# Designing a minibinder against an N-acetyltransferase domain

The target is an N-acetyltransferase domain-containing protein, and the sequence used here may be just one domain of it. The binding site lies along its N-terminal strand and a neighbouring helix.

Target sequence: MSFIELRVARRDELDTLENLMQFYTYDFSEWLPLKLGGHGFFPIQLKDDYWRQPATRPFLIHVDGELAGFVTVDDHLLIEGADYNIGYFFVSRRWRGQGVAQFVASALLSHLPGRWQIFHVDANLPAQRFWARLIPELSGGDFTRQTGTVDGYPCTFYCLRSLSPAA

Starting minibinder, 74 residues: SKLRYVFSIREPAGDDPGSTVWRYNFYFIAIDSGAYYVHTEVQDEATGEILSLTRKRLTEEEFMRYYREYLARQ

Co-folded model of the target and the binder:
């Protein structure tokens, strides 16, 4: 693995993002009782209004030129003090465990200034371990952590400002 | 995994003379392995939009070529 690219998705790539959402949602169904629709797909639609401002965007992830996943930045702010939220974050199983997600998170937070909201459902233990390790590193220990619920599911919320790329 | 910053090069990324899209290339050496990397940010400066962020491993020959280019711009 010699090249990781995080690129803003074009508006005409919304179908690609929705296809990737199926895999994201299937993985997420390990922790939540998500229901398949009658045609064998999860009933999901992404917002097509990500491009309304520079700070909100869906991104495609490529590794060595191969489509490897996606991440969204949005303004779905559930806690005070945050400017941006990491929404969906998916890396294909082919590329998991190779530092792709770590690079993507670091790049987003370091190059888009502001305070970031990141949260996860607590039942999602892989996400819990990932963020618990990475957020102190990205923030130099200067972050907040609080618990809450989203749709009745226990969640952990982080708010942080990333260190500069040179730190 | 830990990278030492060495130098950077800024260049136009758009084809049009009036384009506000710029490429920022940040060049690093990995402390543990000595491997060479470039991190590249493509940004539209008129809107503040980040269009892409990349990390690419470089050969020593590629890194030294970019370093000589950087020195020539000083």

All the structures and binding effects described here are computed, not measured.

In the starting model, the binder's fourth strand pairs with the target: binder Leu51, Leu53, Arg55 and Arg57 make backbone hydrogen bonds to target Val8, Leu6, Ile4 and Ser2, respectively. Each round applies one or more swaps to the working design, the best binder so far, and is judged against it.

1. Summary for Glu49→Pro: a large predicted setback. On the fourth strand, binder Glu49 forms a salt bridge with target Arg57; with proline, the binder cannot be placed reliably on the target. Proline removes the charge, but it also lacks a backbone NH and restricts the chain's shape, so a distorted strand is a plausible cause.

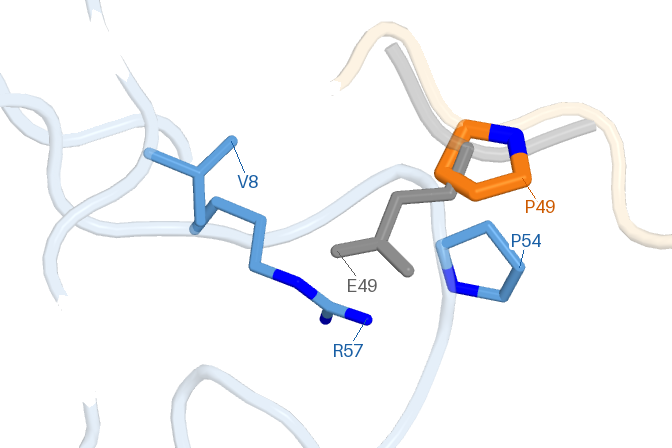
Glu49→Pro laid onto the earlier pose near target Val8, Pro54 and Arg57, with the old side chain gray, the new one orange and target residues blue. In every panel, a dashed line is a polar contact in that particular model; the text counts only contacts that most of the models share.

2. In the Leu51→Pro/Leu53→Val variant, the predicted interaction with the target is weakened. Both leucines make backbone bonds to the target, and binder Leu53 also rests against target Leu6, Ala107 and His111. The variant has no dependable binding mode. Proline may disturb the pairing and valine may reach too short, but this round cannot separate them.

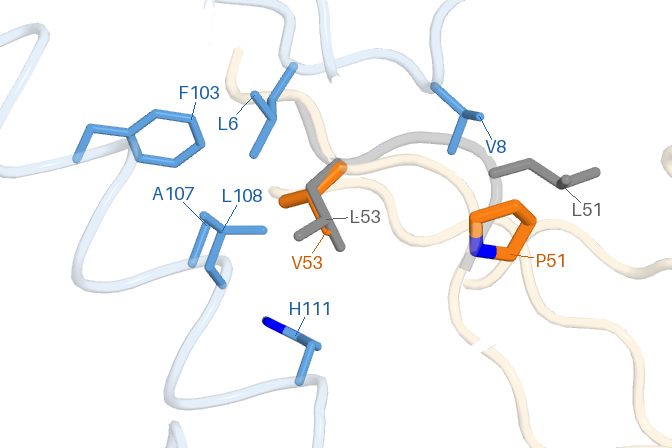
Leu51→Pro/Leu53→Val overlaid on the earlier pose, with target Leu6, Val8, Ala107 and His111.

3. The Ile31→Glu/His39→Leu variant should bind less tightly than the working design, according to the prediction. Binder Ile31 sits in a loop with no lasting target contact, while His39, on the third strand, grazes target Phe103. The variant's placement is uncertain, and such sparse contacts do not explain the loss.

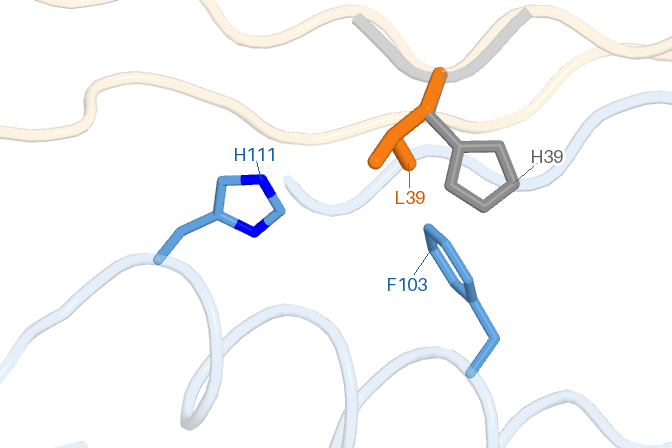
His39→Leu overlaid on the earlier pose, beside target Phe103 and His111.

4. Summary for Leu53→Val alone: a large computed setback. Leucine bridges the target's strand at Leu6 and its helix at Ala107 and His111, whereas valine yields no convincing complex. Valine is hydrophobic and suits strands, so its shorter reach is the likely problem. The contacts do not explain why it fares less badly alongside proline in round 2.

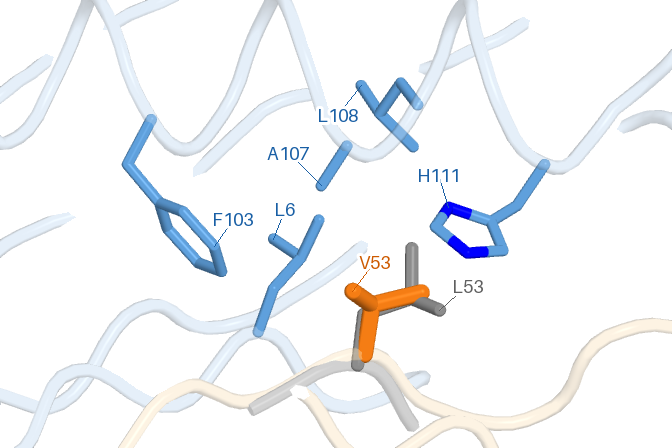
Leu53→Val on the earlier pose, among target Leu6, Ala107, Leu108 and His111.

5. In the Leu51→Pro/Leu53→His variant, the modelled interaction is greatly weakened. No reliable arrangement replaces the leucines' pairing with target Val8 and Leu6. Proline cannot donate a backbone hydrogen bond, and histidine brings a polar ring to a largely hydrophobic patch; either could contribute.

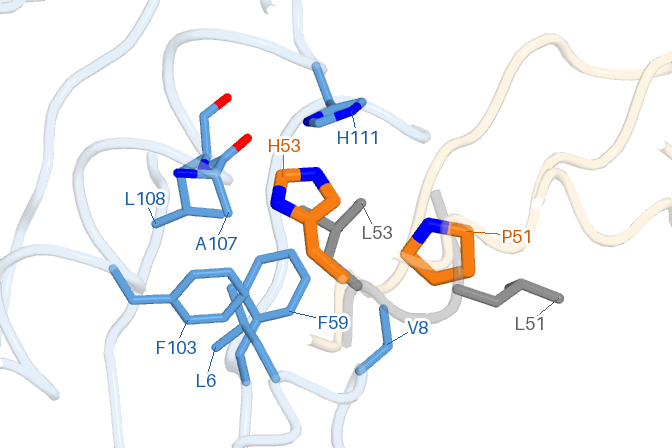
Leu51→Pro/Leu53→His on the earlier pose, with target Leu6, Val8, Ala107 and His111.

6. The Thr54→Ser variant is expected to bind far more tightly, and it becomes the working design. Both side chains lie against target Phe3 and Glu5, so the contacts alone do not explain the gain. Serine keeps the hydroxyl and drops a methyl group, which may let the paired strands settle together more comfortably.

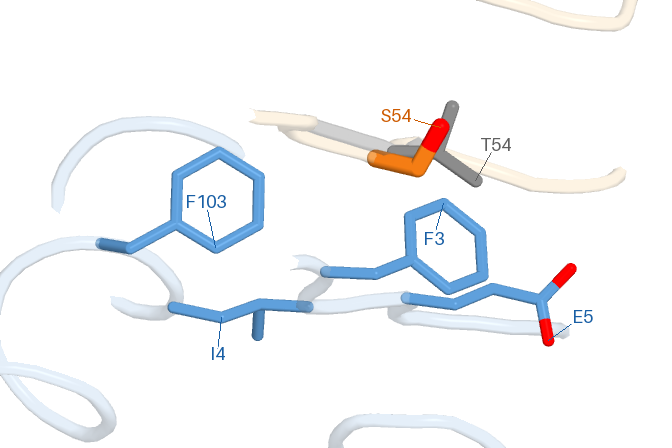
Thr54→Ser beside target Phe3, Ile4 and Glu5.

7. Summary for Ser54→Tyr: a large predicted setback. Tyrosine still touches target Phe3 and Glu5, while binder Ser52 trades its contact with target Arg7 for a hydrogen bond to Glu5. Serine outperforms both threonine and tyrosine, suggesting that position 54 has little room to spare.

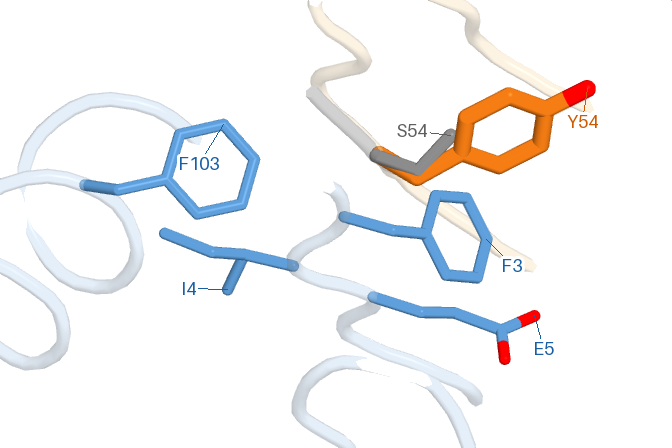
Ser54→Tyr beside target Phe3, Ile4 and Glu5.

8. In the Ser1→Leu/Phe26→Arg variant, the computed interaction is strengthened, and both swaps carry forward. Neither original residue holds a target contact, nor does the new Leu1. On the binder's second strand, Arg26 brushes target His111, Pro165 and Ala166, and binder Tyr5 gains contact with target Ala167. Reaching the target's C-terminal tail may help, though neither swap is tested alone.

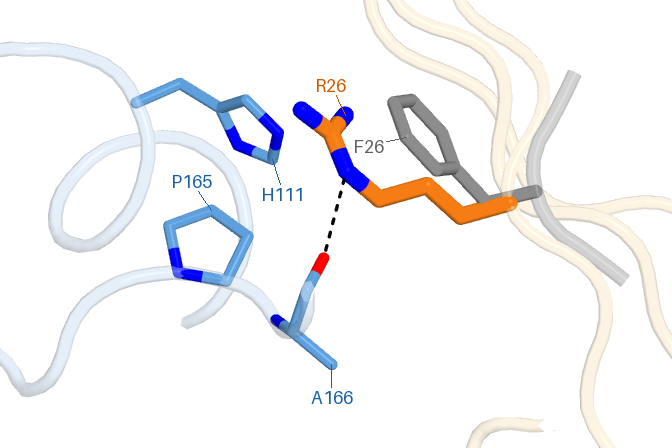
Phe26→Arg with target His111, Pro165 and Ala166.

9. The Tyr70→Trp variant is predicted to bind about as well as the working design, and is not kept. This position on the binder's helix makes no persistent target contact with either aromatic ring, which fits the neutral result.

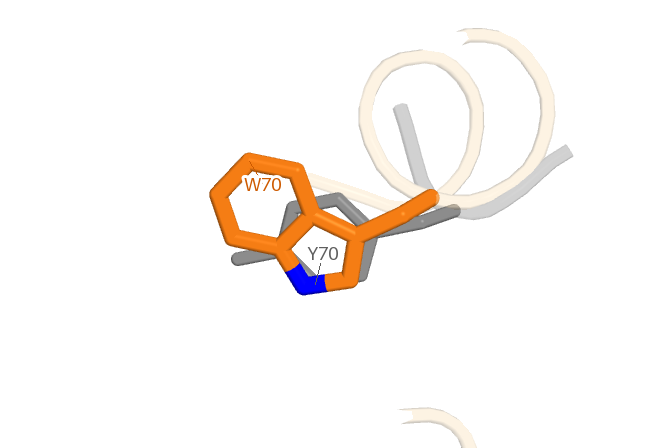
Tyr70→Trp, with no target residue close enough to draw.

10. Summary for Phe28→Leu/Ser52→Ile: a predicted improvement, and both swaps join the working design. Binder position 28 stays out of contact. Where Ser52 touches only target Arg7, isoleucine meets both Glu5 and Arg7, perhaps lying along the hydrocarbon stems of those charged side chains. Binder Arg26 also settles against target Ala166, and binder Leu53 reaches target Leu108. The credit belongs to the pair.

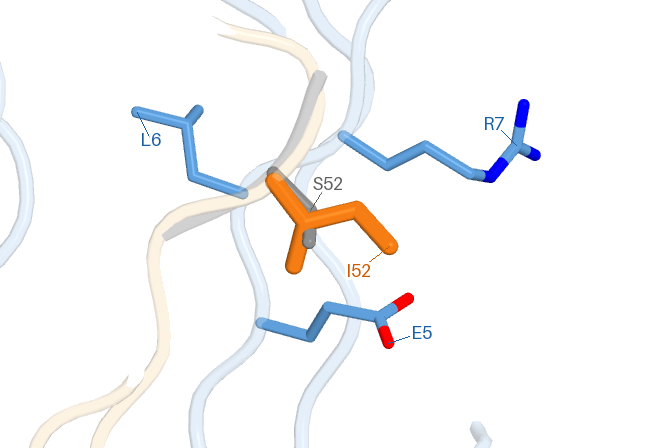
Ser52→Ile across from target Glu5, Leu6 and Arg7.

11. In the Glu49→Met/Ser54→Trp variant, the predicted interaction is sharply weakened. Beforehand, binder Glu49 touches target Pro54 and forms its salt bridge, and binder Ser54 meets target Phe3 and Glu5. Afterwards, no trustworthy pose emerges. Crowding by tryptophan would fit round 7, although methionine's share is unknown.

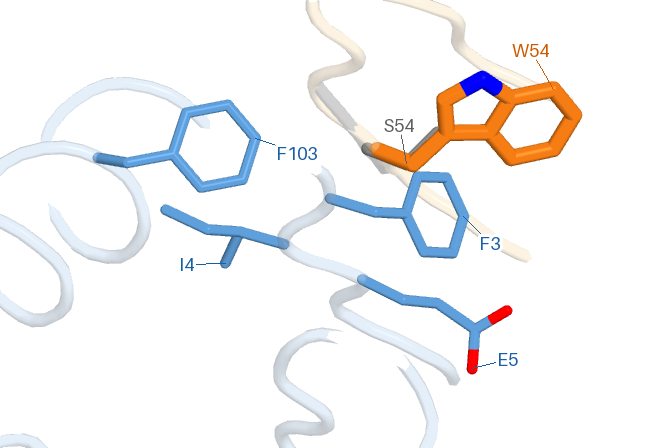
Ser54→Trp near target Phe3, Ile4 and Glu5.

12. The Tyr5→Trp/Leu51→Tyr variant is expected to bind less tightly than the working design. Binder position 51 keeps its backbone bond to target Val8 but stops packing against it, and position 5 loses a faint touch on target Ala166. Binder Arg26 also leaves target Pro165 and Ala166, and binder Ile50 leaves target Leu112. The larger rings may unsettle packing beyond their own positions.

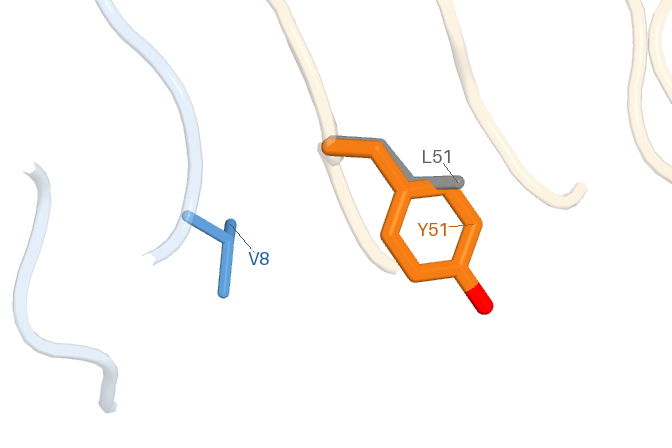
Leu51→Tyr next to target Val8.

13. Summary for Leu51→Glu/Leu53→Lys: a large modelled setback. The leucines cover target Val8, Leu6, Ala107, Leu108 and His111, while the charged variant finds no well-defined position. Burying charges against this mostly nonpolar surface probably costs too much in lost hydration.

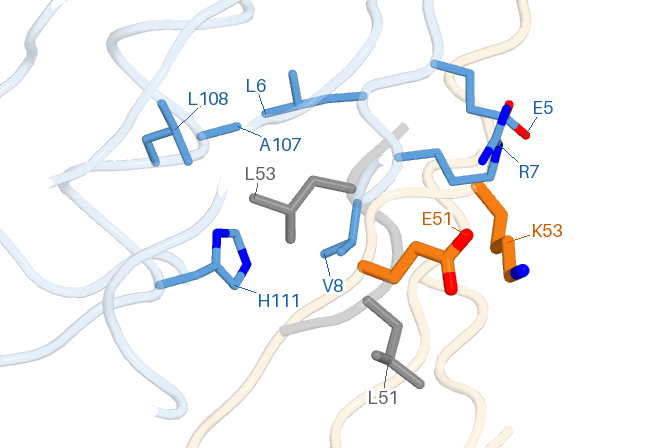
Leu51→Glu/Leu53→Lys laid onto the earlier pose, with target Leu6, Val8, Ala107, Leu108 and His111.

14. In the Glu49→Gln variant, the predicted interaction is preserved, and the working design stays. Glutamine replaces the salt bridge to target Arg57 with a hydrogen bond and still lies against that residue, though it loses target Pro54. The negative charge appears dispensable.

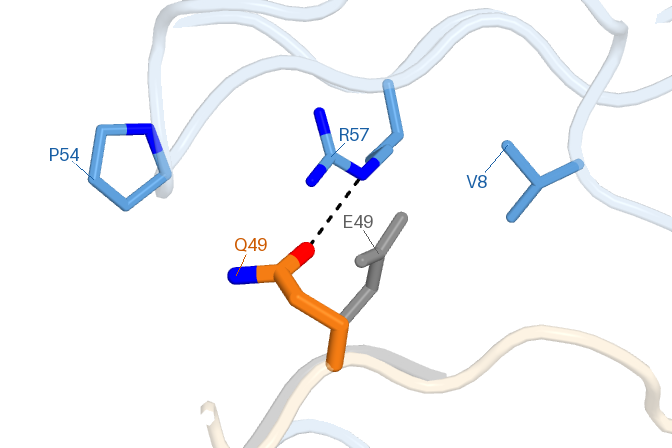
Glu49→Gln with target Val8, Pro54 and Arg57.

15. The Glu41→Ser/Arg55→Leu variant is predicted to bind less tightly than the working design. Binder position 41 still touches target His111, and position 55 retains target Ile4 and Phe103. Binder His39 gains contact with target Phe103 and a hydrogen bond to His111, and binder Ile50 meets target Phe59. However, binder Arg26 loses target Pro165 and Ala166. That loss may outweigh the gains, but neither swap can be singled out.

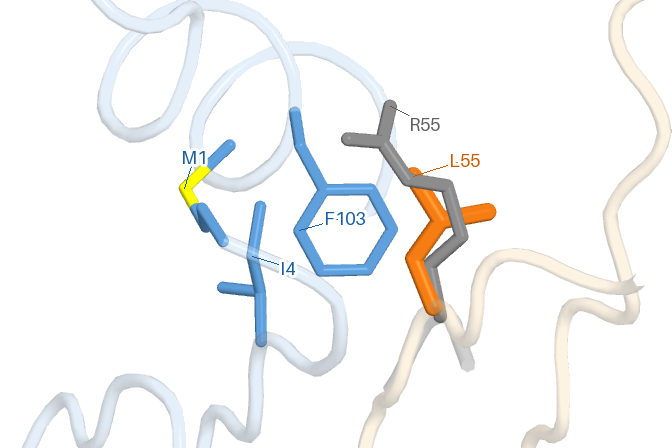
Arg55→Leu near target Met1, Ile4 and Phe103.

16. Summary for Glu49→Val: a neutral change in predicted binding, so glutamate stays. Valine rests against target Pro54 and Arg57 without any salt bridge. Together with glutamine, this suggests that proline's trouble in round 1 lies in the backbone.

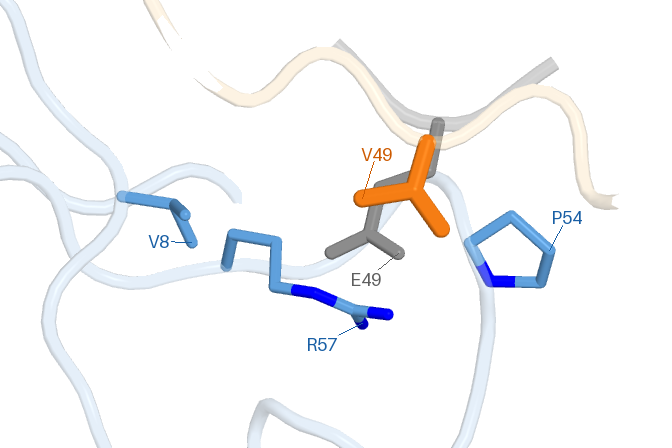
Glu49→Val with target Val8, Pro54 and Arg57.

17. In the Arg55→Glu/Arg57→Thr variant, the computed interaction is preserved, and neither swap is adopted. These binder positions keep their backbone bonds to target Ile4 and Ser2 and their packing against Phe103 and Ser2, while binder His39 gains contact with target Phe103. Tolerance of even a charge reversal suggests that this end of the strand relies mainly on its backbone.

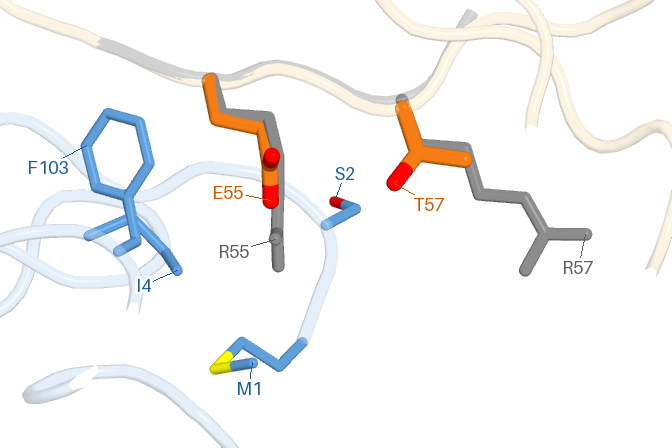
Arg55→Glu/Arg57→Thr alongside target Met1, Ser2, Ile4 and Phe103.

18. The Ser8→Lys variant is expected to bind about as well as the working design, which stays unchanged. On the binder's first strand, serine has no stable target contact, whereas lysine hydrogen-bonds to the backbone of target Ala167. Meanwhile binder Arg26 loses target Ala166 and binder Glu49 loses target Pro54, possibly cancelling the benefit.

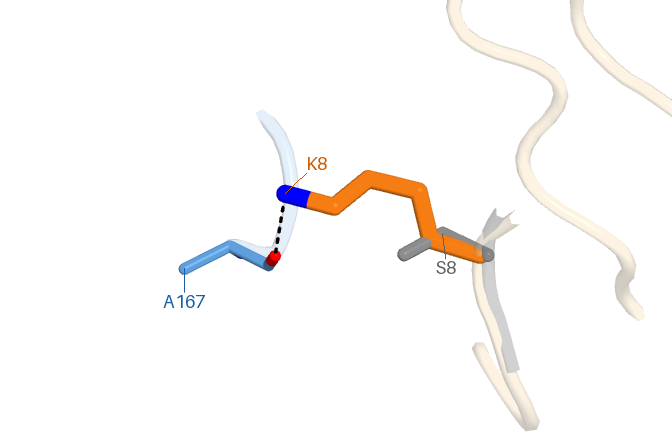
Ser8→Lys beside target Ala167.

The best design overall comes from round 10 and carries Ser1→Leu/Phe26→Arg/Phe28→Leu/Ser52→Ile/Thr54→Ser. It is predicted to bind far better than the starting design, with a confidently modelled interface.

Final sequence: LKLRYVFSIREPAGDDPGSTVWRYNRYLIAIDSGAYYVHTEVQDEATGEILILSRKRLTEEEFMRYYREYLARQ

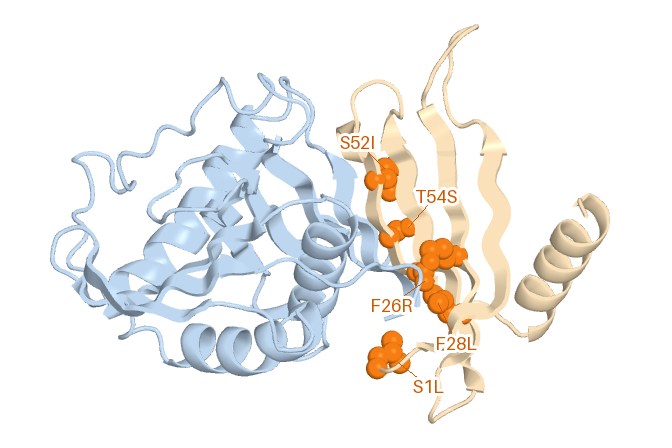
The final complex, with the target pale blue, the binder pale orange and side chains that differ from the start as orange spheres.

The predictions favor a binder strand that pairs with target Ser2, Ile4, Leu6 and Val8. Along it, they prefer leucine at 53, reaching from the target's strand to its helix, and a small serine at 54, facing target Phe3 and Glu5. Evidence from paired swaps also supports leucine at 51, isoleucine at 52 and an arginine at 26 that meets the target's tail. Charge seems to matter little at binder positions 49, 55 and 57.

They disfavor proline in the pairing strand, a shortened side chain at 53, charges replacing the two leucines and bulky rings at 54. Extra hydrogen bonds bring no predicted gain in the rounds where existing packing is lost alongside them.